Editing a nanobody against an mRNA interferase

The target is an mRNA interferase from Ignavibacteria, a member of a class of enzymes that cut messenger RNA. The binder is a 120-residue nanobody (VHH).

Target sequence: MSSSKIYPKQCEIWKINLDPTLGSEMKKTRPVIIISNSIVNKSSLRIVVPLTGYKPDDDQWDWKIKITPDNINGLTKDSVVDALNIRSVSLDRFQQKLGVISVDKLLEIQNAVTMIIEEI

Starting nanobody: QVQLQESGGGLVQPGGSLRLSCAASGSLGILSPMGWYRQTPGNQRELVATITPGGKTSYADSLKGRFTISRENAENTVYLQMNSLKPEDTAIYYCKYALFIAEGETLDYWGQGTQVTVSS

Predicted complex (target, then binder):
Amino acid sequence: MSSSKIYPKQCEIWKINLDPTLGSEMKKTRPVIIISNSIVNKSSLRIVVPLTGYKPDDDQWDWKIKITPDNINGLTKDSVVDALNIRSVSLDRFQQKLGVISVDKLLEIQNAVTMIIEEI
Amino acid sequence: QVQLQESGGGLVQPGGSLRLSCAASGSLGILSPMGWYRQTPGNQRELVATITPGGKTSYADSLKGRFTISRENAENTVYLQMNSLKPEDTAIYYCKYALFIAEGETLDYWGQGTQVTVSS
């Protein structure tokens, strides 16, 4: 019997298991946003950024983007996208689709990723 | 190894204005927020305002509208414009530079402080 196949796509929010990890790496099962493009997504990998519950201290960091529950994203509380914890992950980590984000939010996330990697 | 140099303090009459500046130098991190705190004798330092390199600001509620924080990234300098000064604003004003270490962990650098005195 074949297993179910999934195809997580850009802008989708999925619950994934981040463990095992080391050191200060973000841990546990939590929501992530897929930011990798359709070419990368033909592989068994996805490039993701994780979500955590929103805290006021998050506002002091430019790589953290607040995201509020809406009709399509499947979130139940104010959350923050943490671009510093960007990660390439296997499809084997994926558990459940929660929803999708808008293209405008994807652009904000892309800018945050650029901000932490672009500099000379 | 971050060094902070505050300037712009002094004596001013009630209703007057001052502009504080703080220049950061040394082993600077990217994307570090900077801000101003103030302290009177016998009390803890209290937040006045913070600003990120991306322009996100935060102010103590009681100071909204009278104080404005701004930042010049090319010079690693933060400014505090203080208007409509009151005797209650008399304090030593300290510049703070926050270096991200890990989630929930920063290395905070403080200036030596600049005295602001509002005398009636």

The site centers on the target's Q60, W61, D62, W63 and K64, where two tryptophans lie among polar and charged residues, with L84, M115 and I116 nearby. All three nanobody CDR loops reach it. Numbering runs sequentially along each chain, without an antibody scheme.

All structures here are computed, and every verdict on binding comes from a prediction, not a measurement. Each step edits the running best and is compared with it.

1. A98->S adds a hydroxyl to a CDR3 alanine that only grazes the target's W61. Predicted affinity is essentially unchanged, so the starting design stays. Serine grazes W61 too, and its hydroxyl finds no partner on the target.

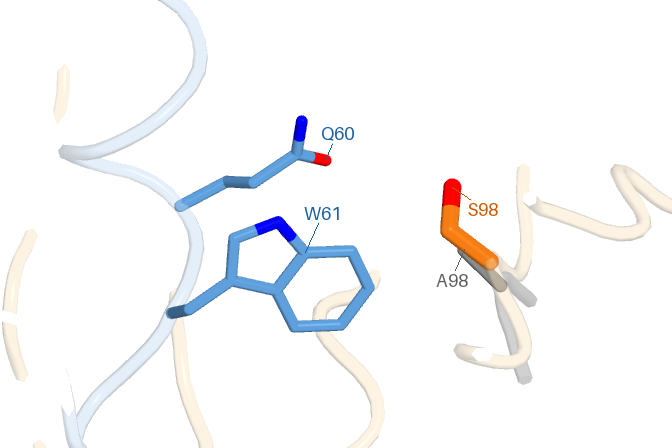
A98->S near Q60 and W61, with the old side chain in gray, the new one in orange and target residues in blue. Each close-up shows one of several predicted models, with close polar atoms joined by dashes; the discussion ignores those that don't recur across predictions.

2. T106->L replaces a CDR3 threonine that rests against the target's W61. The calculation strongly disfavors it and yields no reliable pose. Leucine often suits a tryptophan neighbor, but it may be too long here, or the loop may need threonine's shape.

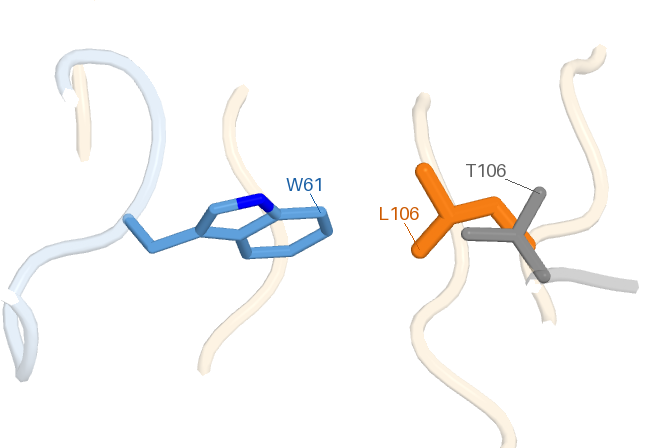
T106->L beside the target's W61.

3. P33->A/F100->Y changes a CDR1 proline lying against the target's W61 and a CDR3 phenylalanine touching W61, W63 and L84. Predicted affinity is higher, and the pair becomes the running best. Y100 keeps those ring contacts, while A33 reaches Q60 as well as W61. The binder's I30 now meets W63, M115 and I116, though L31 leaves M115. CDR1 may have settled differently, but neither edit can take the credit alone.

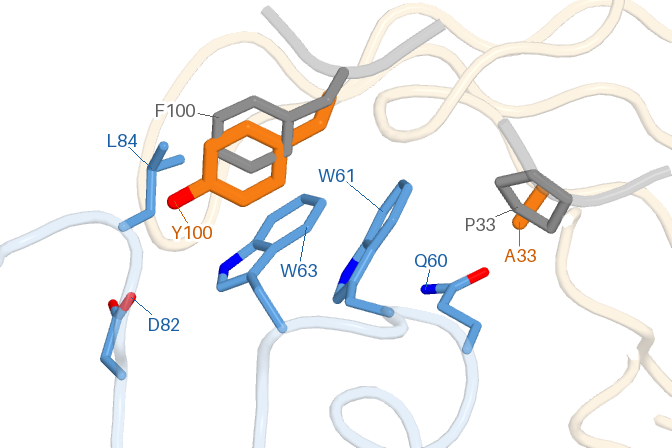
P33->A/F100->Y with the target's Q60, W61, W63, D82 and L84.

4. Y100->P swaps the tyrosine lying against the target's W61, W63 and L84 for proline. Predicted affinity is far lower, and no convincing complex emerges. Proline removes the aromatic surface and constrains the backbone, either of which could unseat CDR3.

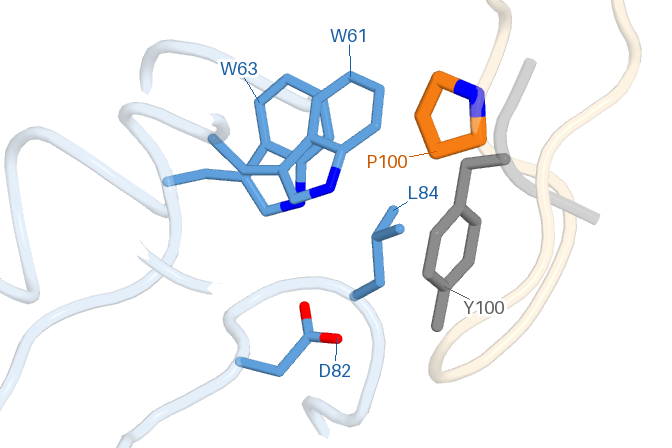
Y100->P with the target's W61, W63, D82 and L84.

5. Y100->G removes that side chain altogether, giving up its packing with the target's W61, W63 and L84. This is heavily disfavored by the calculation, again without a dependable pose. Since a flexible residue fares as poorly as a rigid one, the missing ring is the likely common cause.

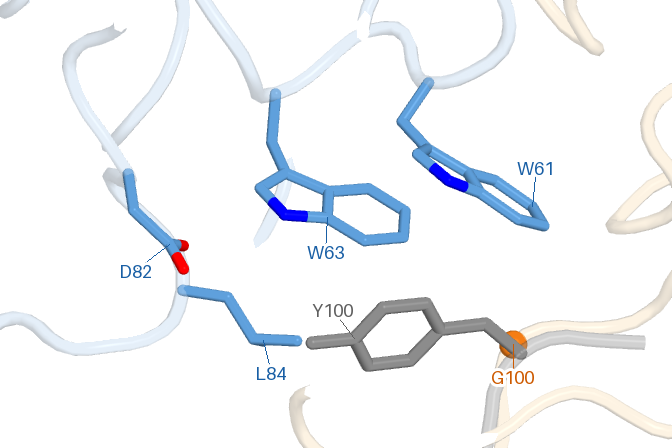
Y100->G laid onto the earlier design's pose, with the target's W61, W63, D82 and L84.

6. L31->I/Y100->W reshapes a CDR1 leucine touching the target's W63 and enlarges the ring that meets W61, W63 and L84. Predicted affinity falls steeply, and the binder cannot be placed with confidence. Tryptophan may be too large, or isoleucine's branch may disturb CDR1; this step cannot separate the two.

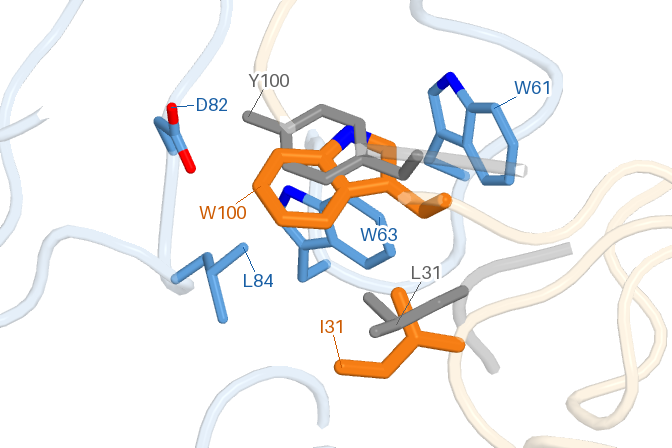
L31->I/Y100->W near the target's W61, W63, D82 and L84.

7. S32->N/A33->P alters a serine that brushes the target's W61 and returns proline to a position touching Q60 and W61. The calculation disfavors the pair. Both positions keep their contacts, but the binder's I30 loses W63, M115 and I116. That suggests a shift in CDR1, which either edit could cause.

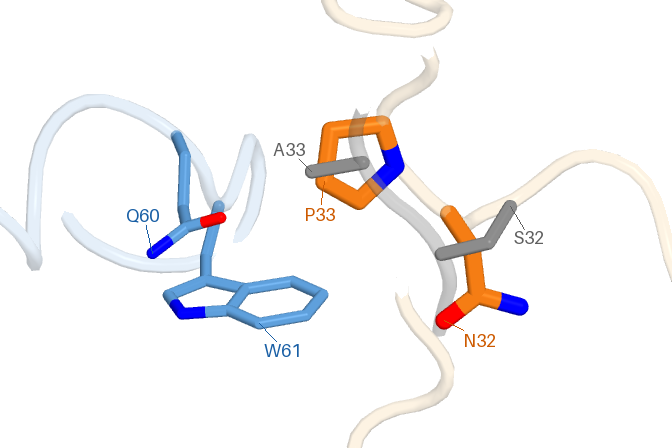
S32->N/A33->P beside the target's Q60 and W61.

8. G54->F puts a ring on a CDR2 glycine whose backbone hydrogen-bonds to the target's D62. Predicted affinity rises, and F54 joins A33 and Y100 in the running best. The bond survives, and the ring lies against D62 and M115, probably covering surface that glycine left bare. The binder's P53 and A98 now pack against W61, and E103 against M26. I30 loses W63, M115 and I116, so those contacts appear dispensable.

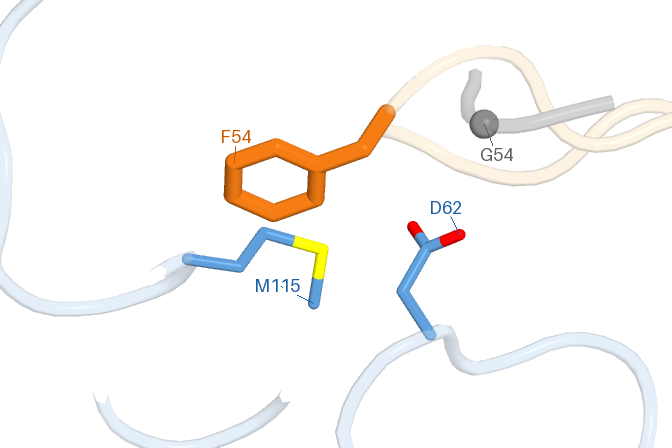
G54->F with the target's D62 and M115.

9. P53->H/E105->I replaces a CDR2 proline resting on the target's W61 and a CDR3 glutamate hydrogen-bonded to S24. Predicted affinity is much lower. H53 makes a backbone hydrogen bond to D62 but leaves W61, and I105 has no lasting contact. The binder's A98 and E103 also lose their packing. Each edit gives up an interaction, so both could contribute.

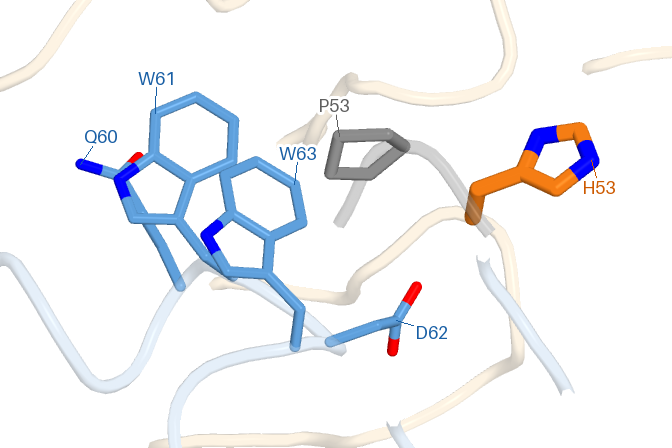
The P53->H edit with the target's Q60, W61, D62 and W63.

10. P53->L/K96->F changes the same proline on the target's W61, along with a lysine at the base of CDR3 that skims Q60. The pair is strongly disfavored by the calculation. F96 settles against Q60, but L53 only brushes D62, and the binder's E105 loses its bond to S24. Leucine's hydrophobicity does not seem to replace proline's fit, although F96 may share the blame.

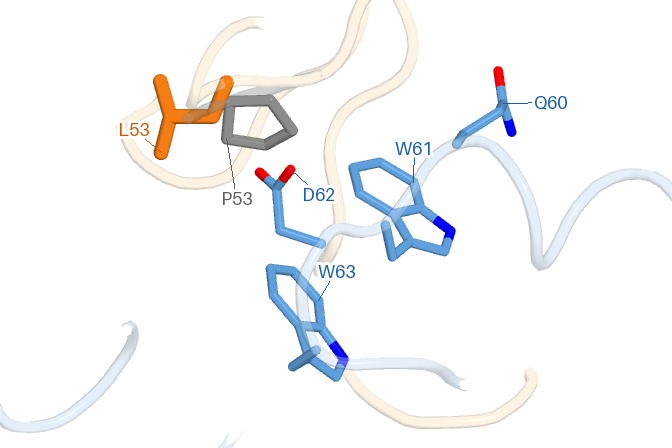
The P53->L edit with the target's Q60, W61, D62 and W63.

11. F54->H offers a smaller, polar ring where phenylalanine contacts the target's D62 and M115. Predicted affinity holds about level, and F54 stays. Histidine keeps the packing and backbone bond and adds another hydrogen bond to D62. The binder's I30 and T50 gain contacts while P53, A98 and E103 lose some, so the changes may cancel.

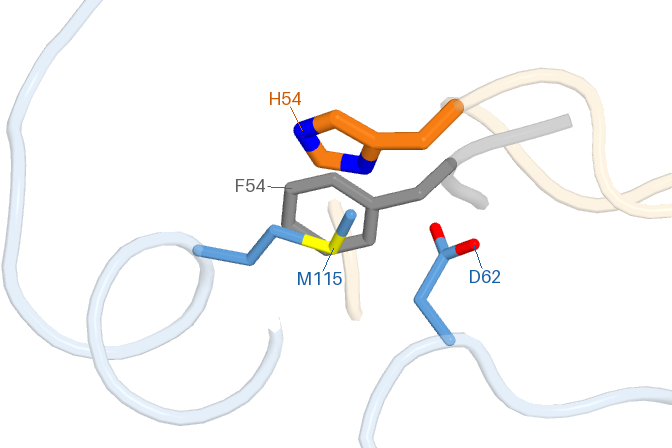
F54->H with the target's D62 and M115, the old binder laid onto the new pose.

12. P53->V exchanges the proline against the target's W61 for a hydrophobic residue of similar size. Predicted affinity drops sharply. Valine makes no steady contact, and the binder also loses the F54 backbone bond to D62, the E105 bond to S24 and T106's packing on W61. With every replacement tried here leaving W61, proline's ring probably both supplies that contact and shapes CDR2.

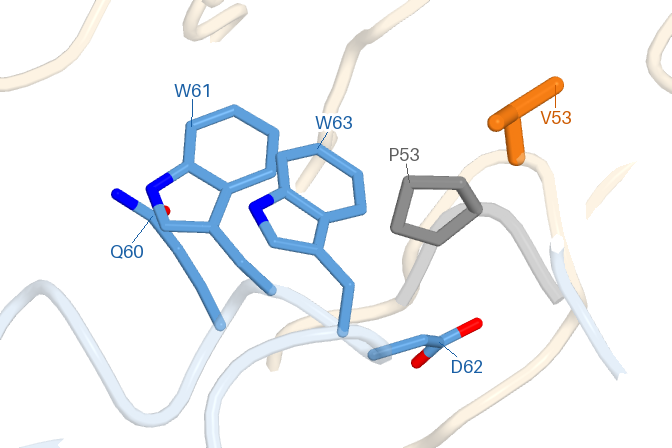
P53->V with the target's Q60, W61, D62 and W63.

13. Y100->D puts a short acid in place of the ring on the target's W61, W63 and L84. The calculation disfavors it by a wide margin. D100 still touches W61 and forms a salt bridge with K64, but it loses W63 and L84 and sits near the like-charged D82. The binder's E103 trades its K64 bridge for one with the target's R30. Charge pairing seems a poor substitute for aromatic packing here.

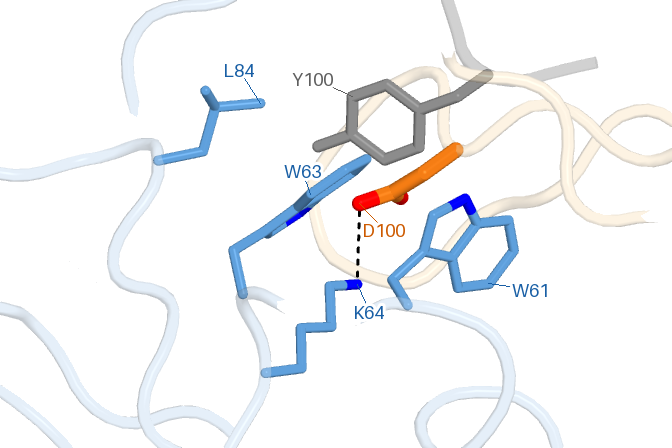
Y100->D with the target's W61, W63, K64 and L84.

14. F54->K/L99->Y changes the ring on the target's D62 and M115 and a CDR3 leucine that hardly reaches W61. The calculation has no clear preference, and neither edit is kept. Y99 remains marginal, while K54 preserves the backbone bond and packs against D62 and M115. Lysine's long carbon chain may stand in for a ring.

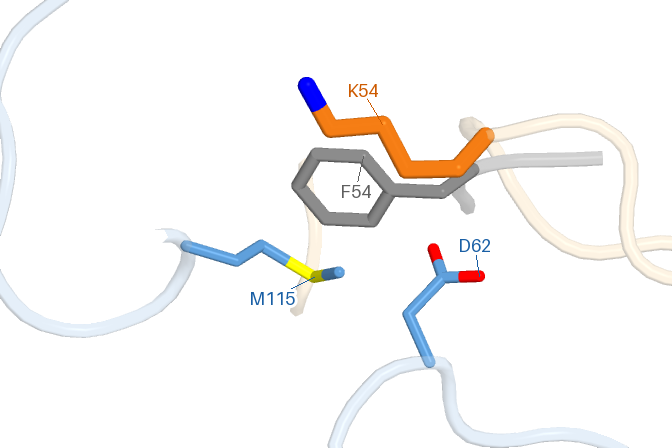
The F54->K edit with the target's D62 and M115, the old binder laid onto the new pose.

15. Y100->V tries a small, branched hydrophobe where tyrosine spans the target's W61, W63 and L84. Predicted affinity is far lower. Valine touches both tryptophans but misses L84, and the binder's E103 loses its salt bridge to K64. Hydrophobicity alone is apparently insufficient without a ring's reach and flat face.

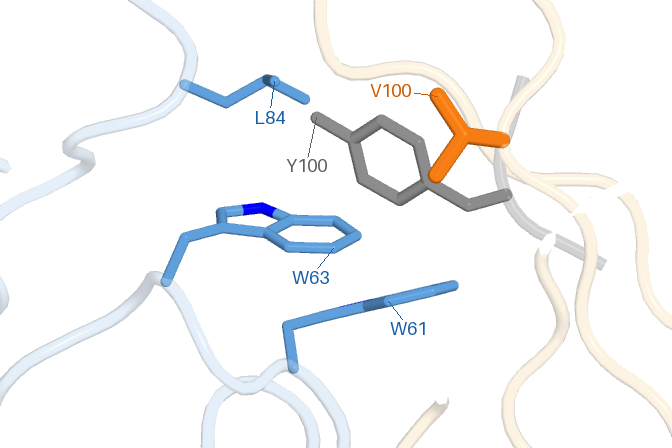
Y100->V with the target's W61, W63 and L84.

16. A98->I enlarges an alanine that now packs against the target's W61. The edit is disfavored by the calculation. Isoleucine keeps W61, but the binder's A33 loses Q60, E105 loses S24 and T106 loses W61. The added bulk probably pushes its neighbors away, which fits the earlier tolerance of small serine.

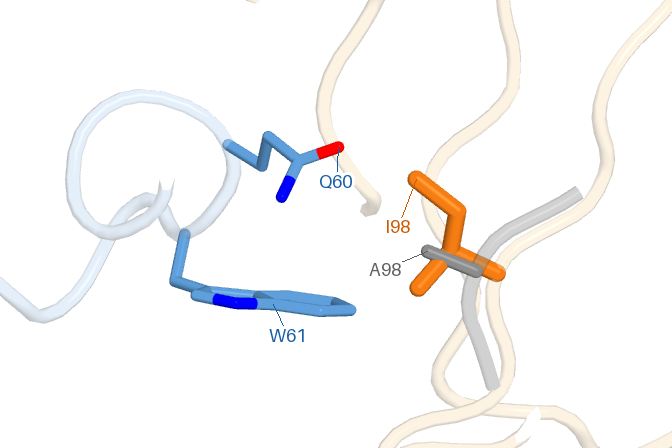
A98->I beside the target's Q60 and W61.

17. S32->L puts a larger, nonpolar side chain on the CDR1 serine at the edge of the target's W61. Predicted affinity plunges, with no trustworthy pose. Serine's faint contact does not explain this. Asparagine here was also part of a disfavored pair, so the loop may need a small residue.

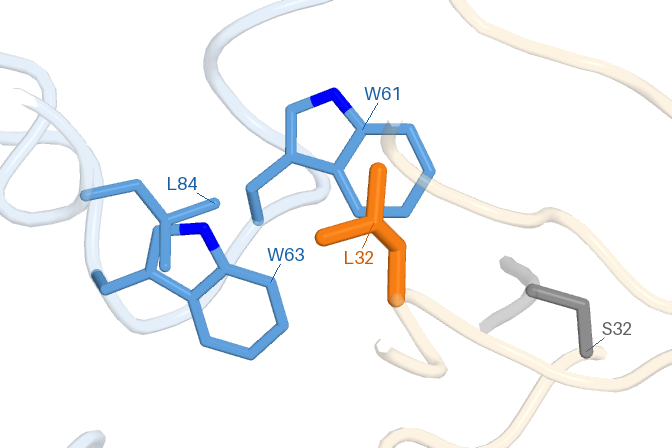
S32->L near the target's W61, W63 and L84.

18. A102->G removes a CDR3 methyl group from a position in slight contact with the target's S24. The calculation strongly disfavors the change. Glycine still brushes S24, and the binder's Y100 gains hydrogen bonds to D82 and N85, but E103 loses its K64 salt bridge. A looser, rearranged loop may cost more than the new bonds return.

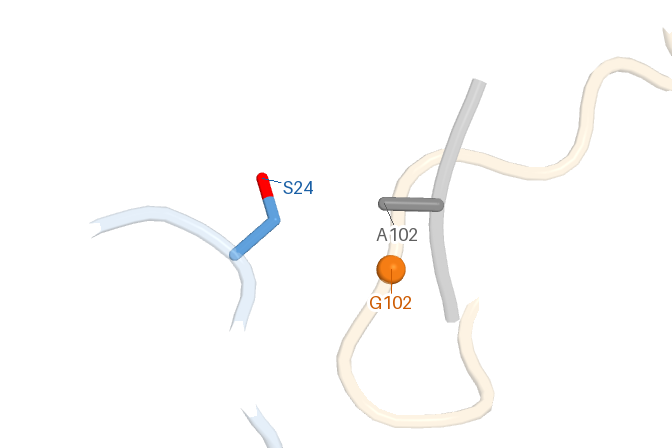
A102->G beside the target's S24.

19. L31->I, this time alone, changes the leucine against the target's W63. Predicted affinity is about the same, and L31 stays. Isoleucine keeps the W63 contact. This points to Y100->W as the likelier problem in step 6, although that design lacked F54.

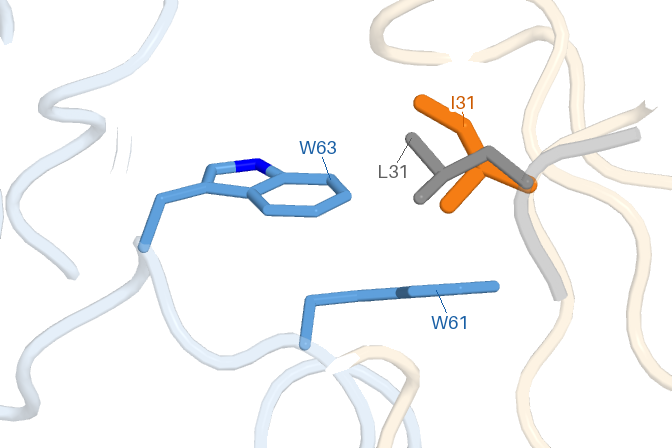
L31->I with the target's W61 and W63.

The best design overall comes from step 8 and carries P33->A/G54->F/F100->Y. Its predicted affinity is far higher than the starting nanobody's, though its modelled interface is only moderately confident.

Final nanobody: QVQLQESGGGLVQPGGSLRLSCAASGSLGILSAMGWYRQTPGNQRELVATITPFGKTSYADSLKGRFTISRENAENTVYLQMNSLKPEDTAIYYCKYALYIAEGETLDYWGQGTQVTVSS

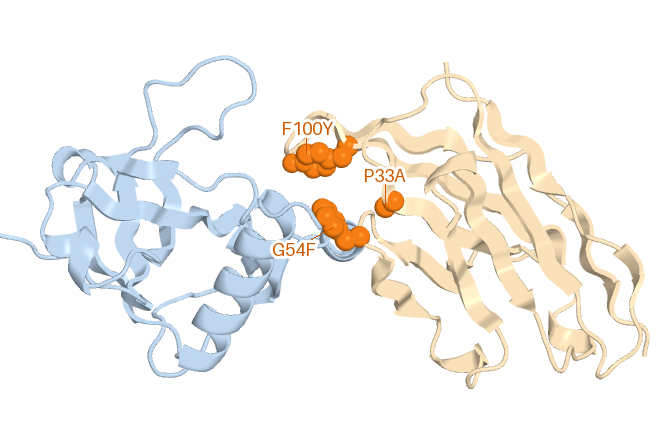
The final complex, with the target in pale blue, the binder in pale orange and side chains that differ from the start as orange spheres.

The predictions favor a binder that surrounds the target's W61 with compact residues: A33, P53, A98 and T106. Binder position 100 wants a tyrosine or phenylalanine ring spanning W61, W63 and L84, with leucine or isoleucine at 31 also covering W63. In CDR2, the favored designs hydrogen-bond to the target's D62 through T52 and the backbone of position 54, whose side chain reaches M115. Phenylalanine serves there, histidine does about as well, and so does lysine in the one pair tested. At the rim, the binder's E103 pairs with the target's K55 and K64 despite the nearby acids D58 and D82, and E105 bonds to S24.

The calculation argues against extra bulk at binder positions 32, 98 and 106, against replacing P53, and against glycine at 102. At position 100, it disfavors every nonaromatic residue tried, and probably tryptophan as well.